The target was a peptidase S24/S26A/S26B/S26C domain-containing protein from Pseudomonadaceae, possibly a single domain of it: MKEVESLHQKKKYALSNLTVGGRVRCPKSAQPSPSAYAITAEGDCLLPEYKSGDIMVFDPEKPPELGDLVVIWWKDETIQPLIKRLLLPLPPKKYWEAGGEAQMAICVEMLNPPETFIIKTSDVTAVHKVIHVIRT

The starting design was an 83-residue minibinder: QLLALFPGASSALLAETKEALKELFDFVEKLKEAVKKIKKENDNVDPSIVEKYEKFAKKWKKIAKEEYEELKKKEEEKKKKKQ

The predicted pose of the binder on its target:
């Protein structure tokens, strides 16, 4: 098991969840990088697969693959981050600021109910892959 | 001057090198493969959603081609100014 930092409160996000403070344990098989972090899931949008209270471990250093669960962090820090399933490859980050006809997008799926969302990359600051889920 | 028109981070579409543009074309290729896979393997996907993804892949291919042409144009202008 390897410990990762639990982000029980982030200044730039208006999260309604409070995680277990301090650190959480992540299995070595998930191979968390030093940048890995955890957030407690809140709400019903991940049912039935994941429930409120489950702890999700993210790793910024691991590129998301199709079908991965990802967290989407907004540039507007007052908007709650999204956790969705990635349906299409992420565009290269250097093109995320493009607008107008060059606007790039992120295509994700909500788990409950199953529904596709297209999100403008210009609204997003980061997308990080879930590498492990701690069921509670 | 042209150099003053393209401030760094604010010009995300300024693919300053051929490597940057290669990343975009590689992404478009991966996108096309992902759409084919969804069509083939996902029985519950609404046909309108598949059409949305195909339009999205076509749009990104168009963007990549336009970026390439803009980069060529920029390189031609640089050559003229050096002379």
């Amino acid at each position: 098991m390897k410990e990762v930092e639990s982000l029980h409160q982030k200044k730039k996000y208006a999260l309604s969840n409070l995680t277990v403070g301090g650190r959480v344990r992540c299995p070595k098989s998930a191979q968390p990088s030093p940048s890995a972090y955890a957030i407690t899931a809140e709400g019903d949008c991940l049912l039935p697969e994941y429930k409120s209270g489950d702890i999700m471990v993210f790793d910024p250093e691991k590129p998301p693959e199709l079908g991965d669960l990802v967290v989407i962090w907004w540039k507007d820090e007052t908007i709650q981050p999204l956790i969705k399933r990635l349906l299409l490859p992420l565009p290269p980050k250097k093109y995320w600021e493009a607008g107008g006809e060059a606007q790039m997008a992120i295509c994700v799926e909500m788990l409950n109910p199953p529904e596709t969302f297209i999100i403008k990359t210009s609204d997003v600051t980061a997308v990080h892959k879930v590498i492990h889920v701690i069921r509670t | 001057q042209l150099l003053a028109l393209f401030p760094g981070a604010s010009s995300a579409l300024l693919a300053e090198t051929k490597e940057a543009l290669k990343e975009l074309f590689d992404f478009v290729e991966k996108l096309k493969e992902a759409v084919k896979k969804i069509k083939k393997e996902n029985d519950n996907v609404d046909p309108s959603i598949v059409e949305k993804y195909e339009k999205f892949a076509k749009k990104w291919k168009k963007i990549a081609k336009e970026e390439y042409e803009e980069l060529k144009k920029k390189e031609e202008e640089k050559k003229k100014k050096k002379q």

The site comprised the target's loop from Leu87 to Pro92, a helical segment bearing Lys94 and Tyr95, and a neighboring surface formed by Ala102, Met104 and the strand residues Ala105, Cys107, Thr116 and Ile118. The binder laid its first helix along the loop and helical segment, and its second mainly across the neighboring surface. No binding was measured: all structures and outcomes described here were computed predictions.

Each candidate was made from, and compared with, the best design so far, called the working design.

## Candidate 1: Glu23Thr and Ile38Glu

The effect of Glu23Thr and Ile38Glu on predicted binding, judged against the starting design, was a large reduction. Both positions lay in the binder's first helix, where Glu23 had formed a salt bridge with target Lys94 and Ile38 had grazed target Leu87 and Leu88. The candidate could not be placed reliably on the target. Removing a charge pair and putting a carboxylate beside leucines were both plausible causes, and neither substitution was kept.

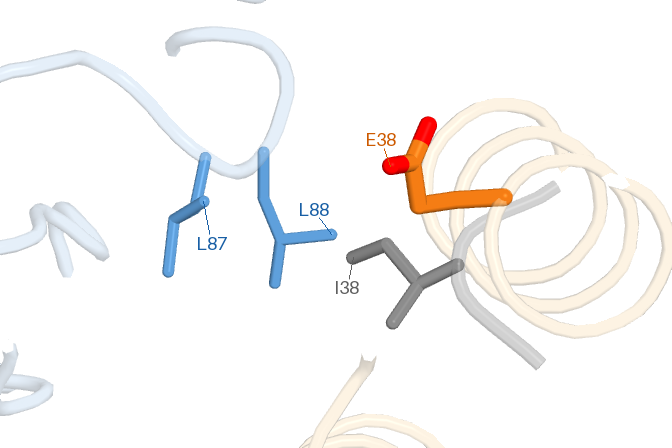
Binder substitution Ile38Glu, laid onto the earlier pose near target Leu87 and Leu88, with the old side chain in gray, the new one in orange and target residues in blue. Only one of the repeated predictions is pictured each time, with dashes for its possible hydrogen bonds; the text follows the consensus of the predictions, so the two can differ.

## Candidate 2: Glu23Leu

Carrying Glu23Leu, the binder was predicted to interact with the target far more weakly than the working design did. Leucine suits a helix but cannot pair with the charge of target Lys94, and no dependable pose emerged. Because this rejected substitution stood alone, it suggested that the salt bridge helped to anchor the starting design.

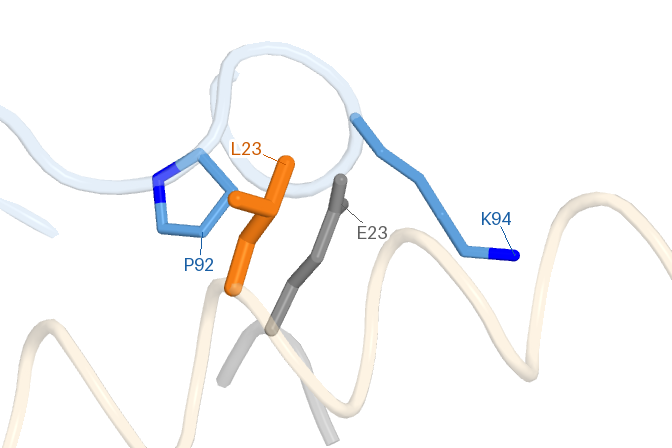
Binder substitution Glu23Leu beside target Pro92 and Lys94.

## Candidate 3: Leu13Glu, Phe27Leu and Ala34Val

According to the model, Leu13Glu, Phe27Leu and Ala34Val together likely diminished binding. Binder Leu13, in a loop, had no steady target contact, and Ala34, in the first helix, only brushed target Leu66, Leu88 and Pro89. Phe27, in the same helix, had covered target Pro89, Leu90, Pro91 and Pro92. Aromatic rings stack well on prolines, so the smaller leucine may have covered this stretch poorly, although the three effects could not be separated. The binding mode became uncertain, and the set was discarded.

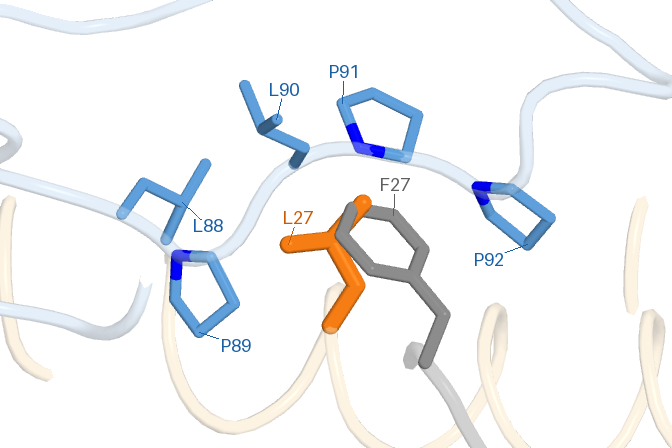
Binder substitution Phe27Leu against the target loop from Leu88 to Pro92.

## Candidate 4: Ala15Val and Glu23Ser

For the variant with Ala15Val and Glu23Ser, the prediction was poorer binding, with no well-defined complex. Ala15, in a binder loop, had rested on target Tyr95, and valine may have crowded that ring. Serine, like threonine and leucine before it, offered no charge to target Lys94, which could alone have accounted for the decline. The working design stayed as it was.

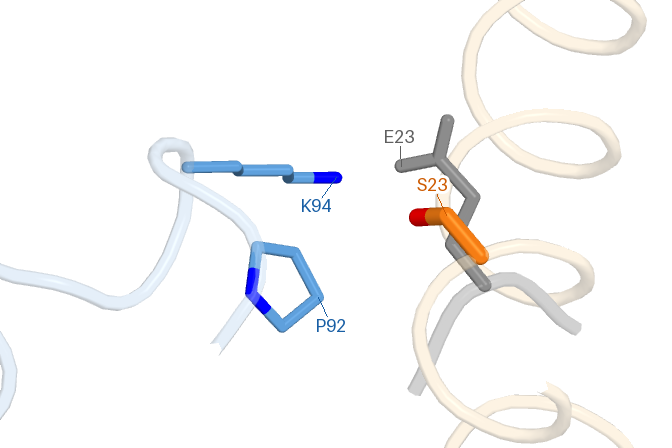
Binder substitution Glu23Ser near target Pro92 and Lys94.

## Candidate 5: Ile38Tyr and Glu67Tyr

With Ile38Tyr and Glu67Tyr, binding was expected to decrease relative to the working design. Binder Ile38 had sat at the margin of target Leu87 and Leu88, while Glu67, in the second helix, had made no persistent contact. Such sparse contacts did not explain why the pose became unreliable, though a bulky ring may have fitted badly at either position. Both substitutions were set aside.

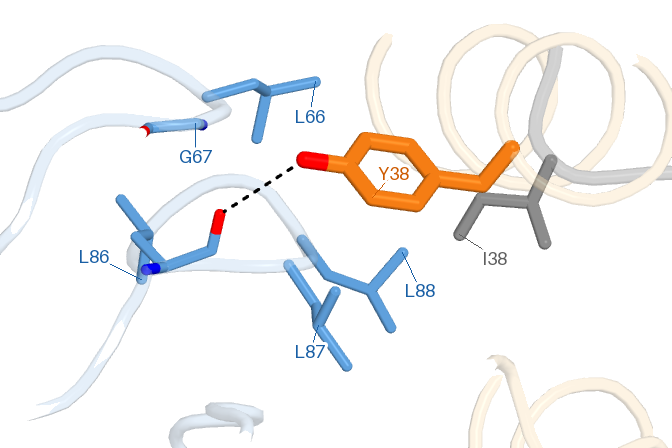
Binder substitution Ile38Tyr near target Leu66, Leu87 and Leu88.

## Candidate 6: Ala20Glu and Trp60Tyr

The calculations indicated that Ala20Glu and Trp60Tyr favored complex formation. In the binder's first helix, Glu20 retained alanine's backbone hydrogen bond to target Tyr95, and its side chain lay along target Lys94 and formed a salt bridge with it. In the second helix, Trp60 had packed against target Pro91, Met104 and Ala105. Tyrosine gave up Pro91, stayed on Met104 and made a hydrogen bond to the backbone of Ala105.

Elsewhere, binder Phe56 gained contact with target Cys107, and binder Ala15 loosened from Tyr95. Either new polar interaction could have contributed to the gain, and both substitutions entered the working design.

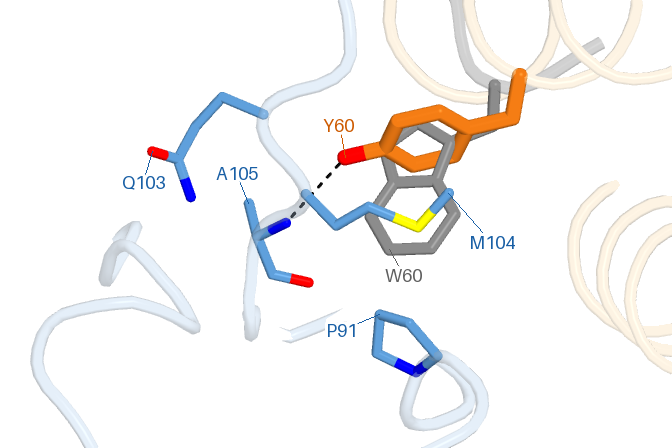
Binder substitution Trp60Tyr among target Pro91, Gln103, Met104 and Ala105.

## Candidate 7: Glu20Gly

The computed effect of Glu20Gly on binding was a large reduction, and the binder no longer had a clear position on the target. Glycine removed the side chain that had packed and paired with target Lys94. It also tends to destabilize helices, so it may have disturbed the backbone hydrogen bond to target Tyr95 as well. Glu20 was retained.

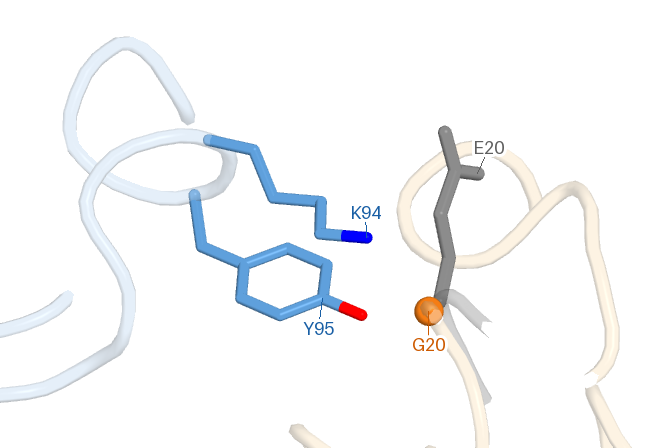
Binder substitution Glu20Gly beside target Lys94 and Tyr95.

## Candidate 8: Val35Ile

Carrying Val35Ile, the binder formed a much stronger predicted interaction than the working design. This first-helix residue made only glancing contact with target Leu88 before and after, so its own contacts did not explain the gain.

The differences appeared elsewhere. Binder Leu14 made a backbone hydrogen bond to target Lys94, binder Tyr53 reached target Ile118, and binder Glu67 hydrogen-bonded to target Tyr95, while Glu20 lost its backbone bond to Tyr95. The added methyl group may have adjusted how the helices packed and thus how they met the target. Ile35 was carried forward.

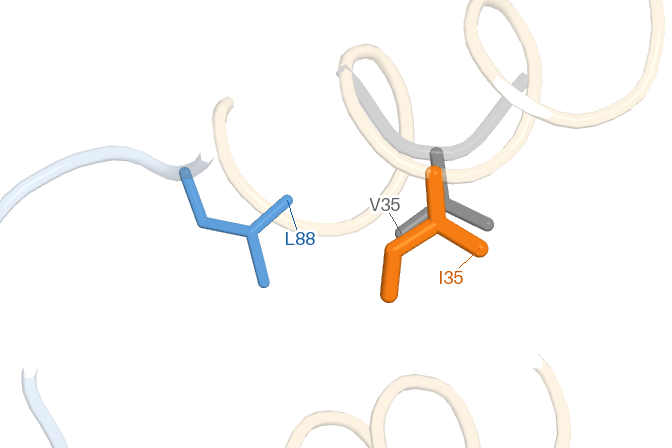
Binder substitution Val35Ile near target Leu88.

## Candidate 9: Ile35Pro and Ile49Leu

By the model's account, Ile35Pro and Ile49Leu likely diminished binding greatly, leaving no trustworthy pose. Binder Ile35 had only skimmed target Leu88, and Ile49, in the second helix, had only skimmed target Thr116. Proline lacks the amide hydrogen needed within a helix, making distortion of the first helix the likelier cause, though the leucine was not tested alone. Both were rejected.

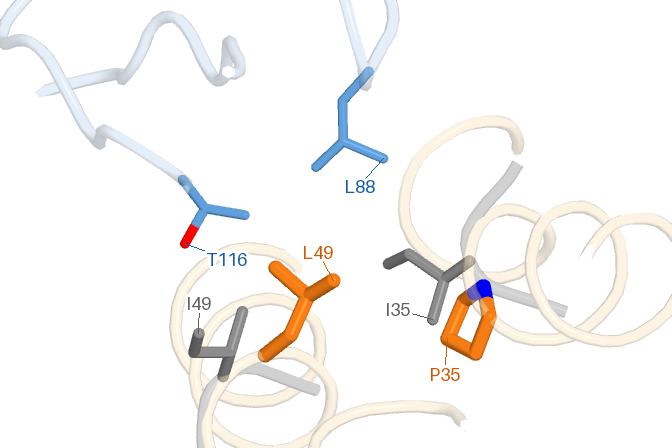
Binder substitutions Ile49Leu and Ile35Pro, laid onto the earlier pose near target Thr116 and Leu88.

## Candidate 10: Leu31Met

The Leu31Met variant was predicted to bind about as well as the working design. Methionine packed against target Leu88 from the first helix, as leucine had, suggesting that either nonpolar side chain could serve. Binder Lys52 picked up contact with target Ile118, while binder Ala34 lost contact with target Pro89. With no clear advantage to the change, Leu31 remained.

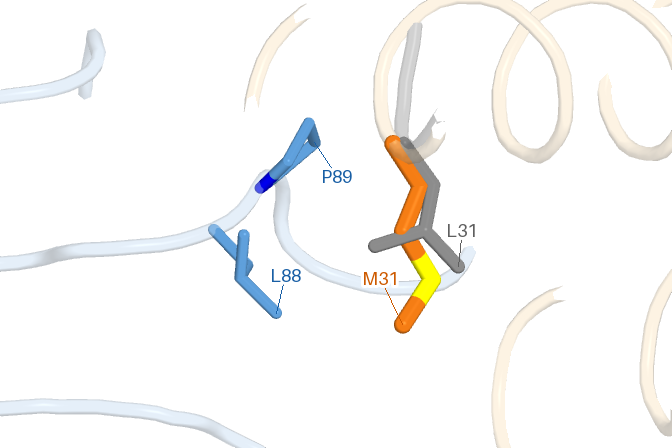
Binder substitution Leu31Met beside target Leu88 and Pro89.

## Candidate 11: Phe27Arg, Ile35Leu and Glu67Ala

Once Phe27Arg, Ile35Leu and Glu67Ala were introduced, binding was expected to fall far below that of the working design. Arginine brought a charge to the nonpolar target stretch from Pro89 to Pro92, and alanine could not reproduce the hydrogen bond from binder Glu67 to target Tyr95. Leucine also altered the side-chain shape at position 35, near target Leu88. Any of these might have explained the failure to find a convincing pose, and none was adopted.

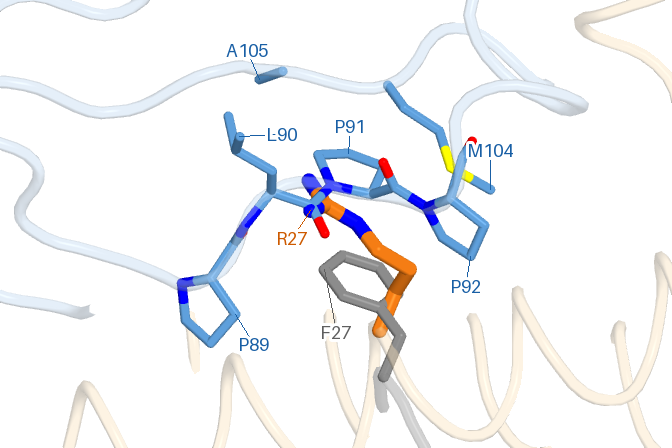
Binder substitution Phe27Arg, laid onto the earlier pose near target Pro89 to Pro92, Met104 and Ala105.

## Candidate 12: Leu14Arg, Lys30Asp and Glu67Leu

The calculations indicated that Leu14Arg, Lys30Asp and Glu67Leu strongly disfavored complex formation. Binder loop residue Leu14 had bonded to target Lys94 through the backbone, and arginine may have been repelled by that lysine. In the first helix, Lys30 had packed against target Pro89, a role for which the short aspartate was poorly suited. Leucine at 67 could not hydrogen-bond to target Tyr95 as glutamate had. The complex was too uncertain to apportion these effects, and the candidate was dropped.

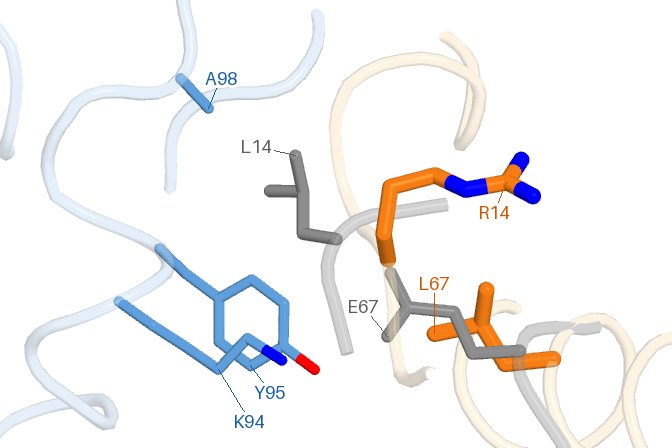
Binder substitutions Leu14Arg and Glu67Leu around target Lys94, Tyr95 and Ala98.

## Candidate 13: Ala15Tyr and Lys30Ile

The effect of Ala15Tyr and Lys30Ile on modelled binding was a large reduction, with the placement of the binder left unresolved. Binder Ala15 had been in light contact with target Lys94 and Tyr95, where there may have been little room for a ring. Isoleucine, like aspartate, lacked the long, flexible chain that Lys30 had laid against target Pro89. Neither explanation was tested separately, and the working design was unchanged.

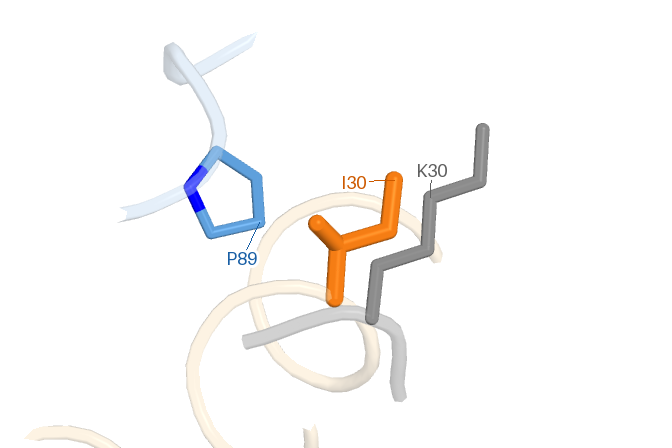
Binder substitution Lys30Ile, laid onto the earlier pose beside target Pro89.

## Candidate 14: Tyr60Trp

Carrying Tyr60Trp, the binder was predicted to interact far more weakly than the working design. The restored tryptophan packed against target Pro91, Tyr95 and Met104, but the hydrogen bond to the Ala105 backbone disappeared and the pose shifted. Binder Glu20 lost its packing against target Lys94, Phe56 left target Cys107, and Lys59 lost a hydrogen bond to the backbone of target Gln103.

This reversal isolated the value of Tyr60, which was kept. Its smaller ring and hydroxyl apparently seated the binder better than the broader indole did.

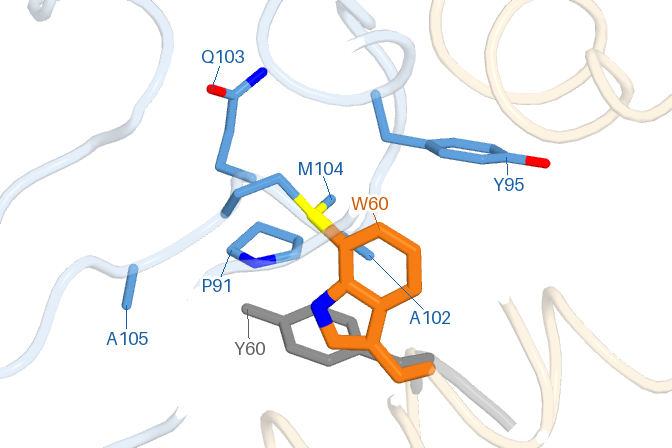
Binder substitution Tyr60Trp among target Pro91, Tyr95, Met104 and Ala105.

## Candidate 15: Asn42Lys, Asn44His and Tyr53Phe

According to the model, Asn42Lys, Asn44His and Tyr53Phe together likely enhanced binding. Neither asparagine, in the loop between the binder's helices, had held a steady target contact. Lys42 now packed against target Leu87 and formed a salt bridge with target Glu109, while His44 hydrogen-bonded to Glu109 and rested on target Pro114.

In the second helix, Phe53 kept tyrosine's contacts with target Leu88, Cys107 and Ile118 and added Leu87, a nonpolar setting suited to a ring without a hydroxyl. Binder Ile49 also settled against target Thr116. The interface had widened, although no single substitution could be credited, and all three were carried forward.

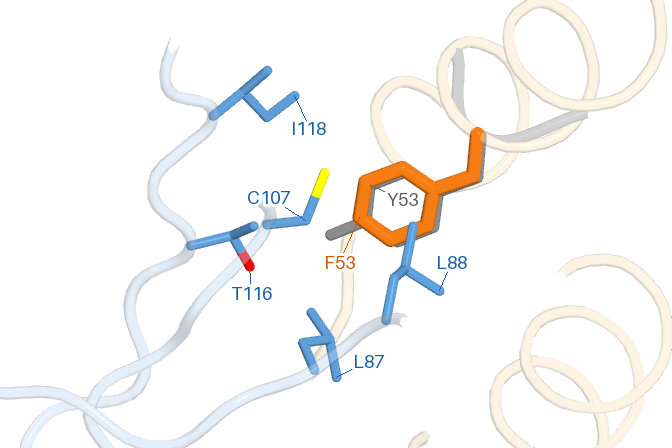
Binder substitution Tyr53Phe among target Leu87, Leu88, Cys107, Thr116 and Ile118.

## Candidate 16: Phe27Met

For the Phe27Met variant, predicted binding was about the same as for the working design. Methionine preserved the contacts with target Pro89, Pro91 and Pro92 but not Leu90. Binder Leu31 gained contact with Pro89 as Ala34 lost it. An aromatic ring was therefore apparently not essential, provided a long nonpolar side chain covered the prolines. Phe27 stayed in place.

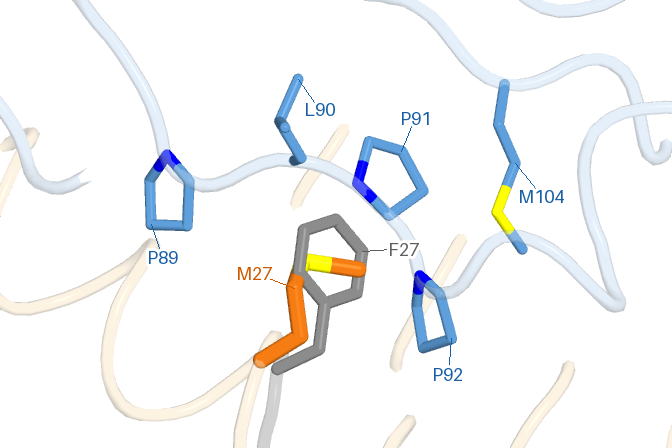
Binder substitution Phe27Met against target Pro89 to Pro92 and Met104.

## The resulting design

The best design overall was candidate 15, carrying Ala20Glu, Val35Ile, Asn42Lys, Asn44His, Tyr53Phe and Trp60Tyr. Its interface was modelled with confidence, and its predicted binding was far better than that of the starting design.

Its sequence was: QLLALFPGASSALLAETKEELKELFDFVEKLKEAIKKIKKEKDHVDPSIVEKFEKFAKKYKKIAKEEYEELKKKEEEKKKKKQ

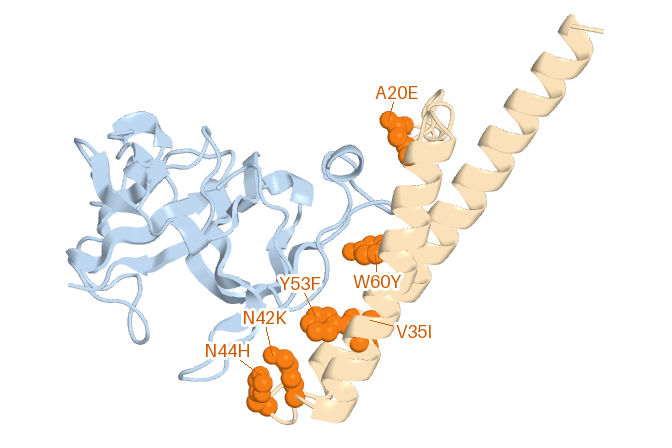
The whole final complex, with the target in pale blue, the binder in pale orange and the side chains that differ from the start as orange spheres.

## What the predictions favored

The predictions favored a nonpolar center on the binder. Phenylalanine or methionine at position 27 covered the target's prolines, and leucine or methionine at 31 met target Leu88. Phe53 and Phe56 lay over target Cys107 and Ile118. At 60, tyrosine was preferred to tryptophan, probably because it could pack on target Met104 while bonding to the Ala105 backbone. Isoleucine was preferred to valine at 35, despite making little direct contact.

Around this center, the predictions favored complementary charges. Target Lys94 was paired with binder Glu23 at the start, and with Glu16 and Glu20 in the final complex, where binder Leu14, Ala15 and Leu24 packed against target Tyr95. At the other end, binder Lys42 and His44 engaged target Glu109, although they were tested only together with Phe53.

The clearest changes to avoid were leucine at 23, glycine at 20 and tryptophan at 60, each of which sharply lowered predicted binding on its own. Evidence from combined substitutions argued, less firmly, against proline at 35, charged residues facing the target's prolines and leucines at 27 or 38, larger side chains at 15, and replacing Lys30 or Glu67.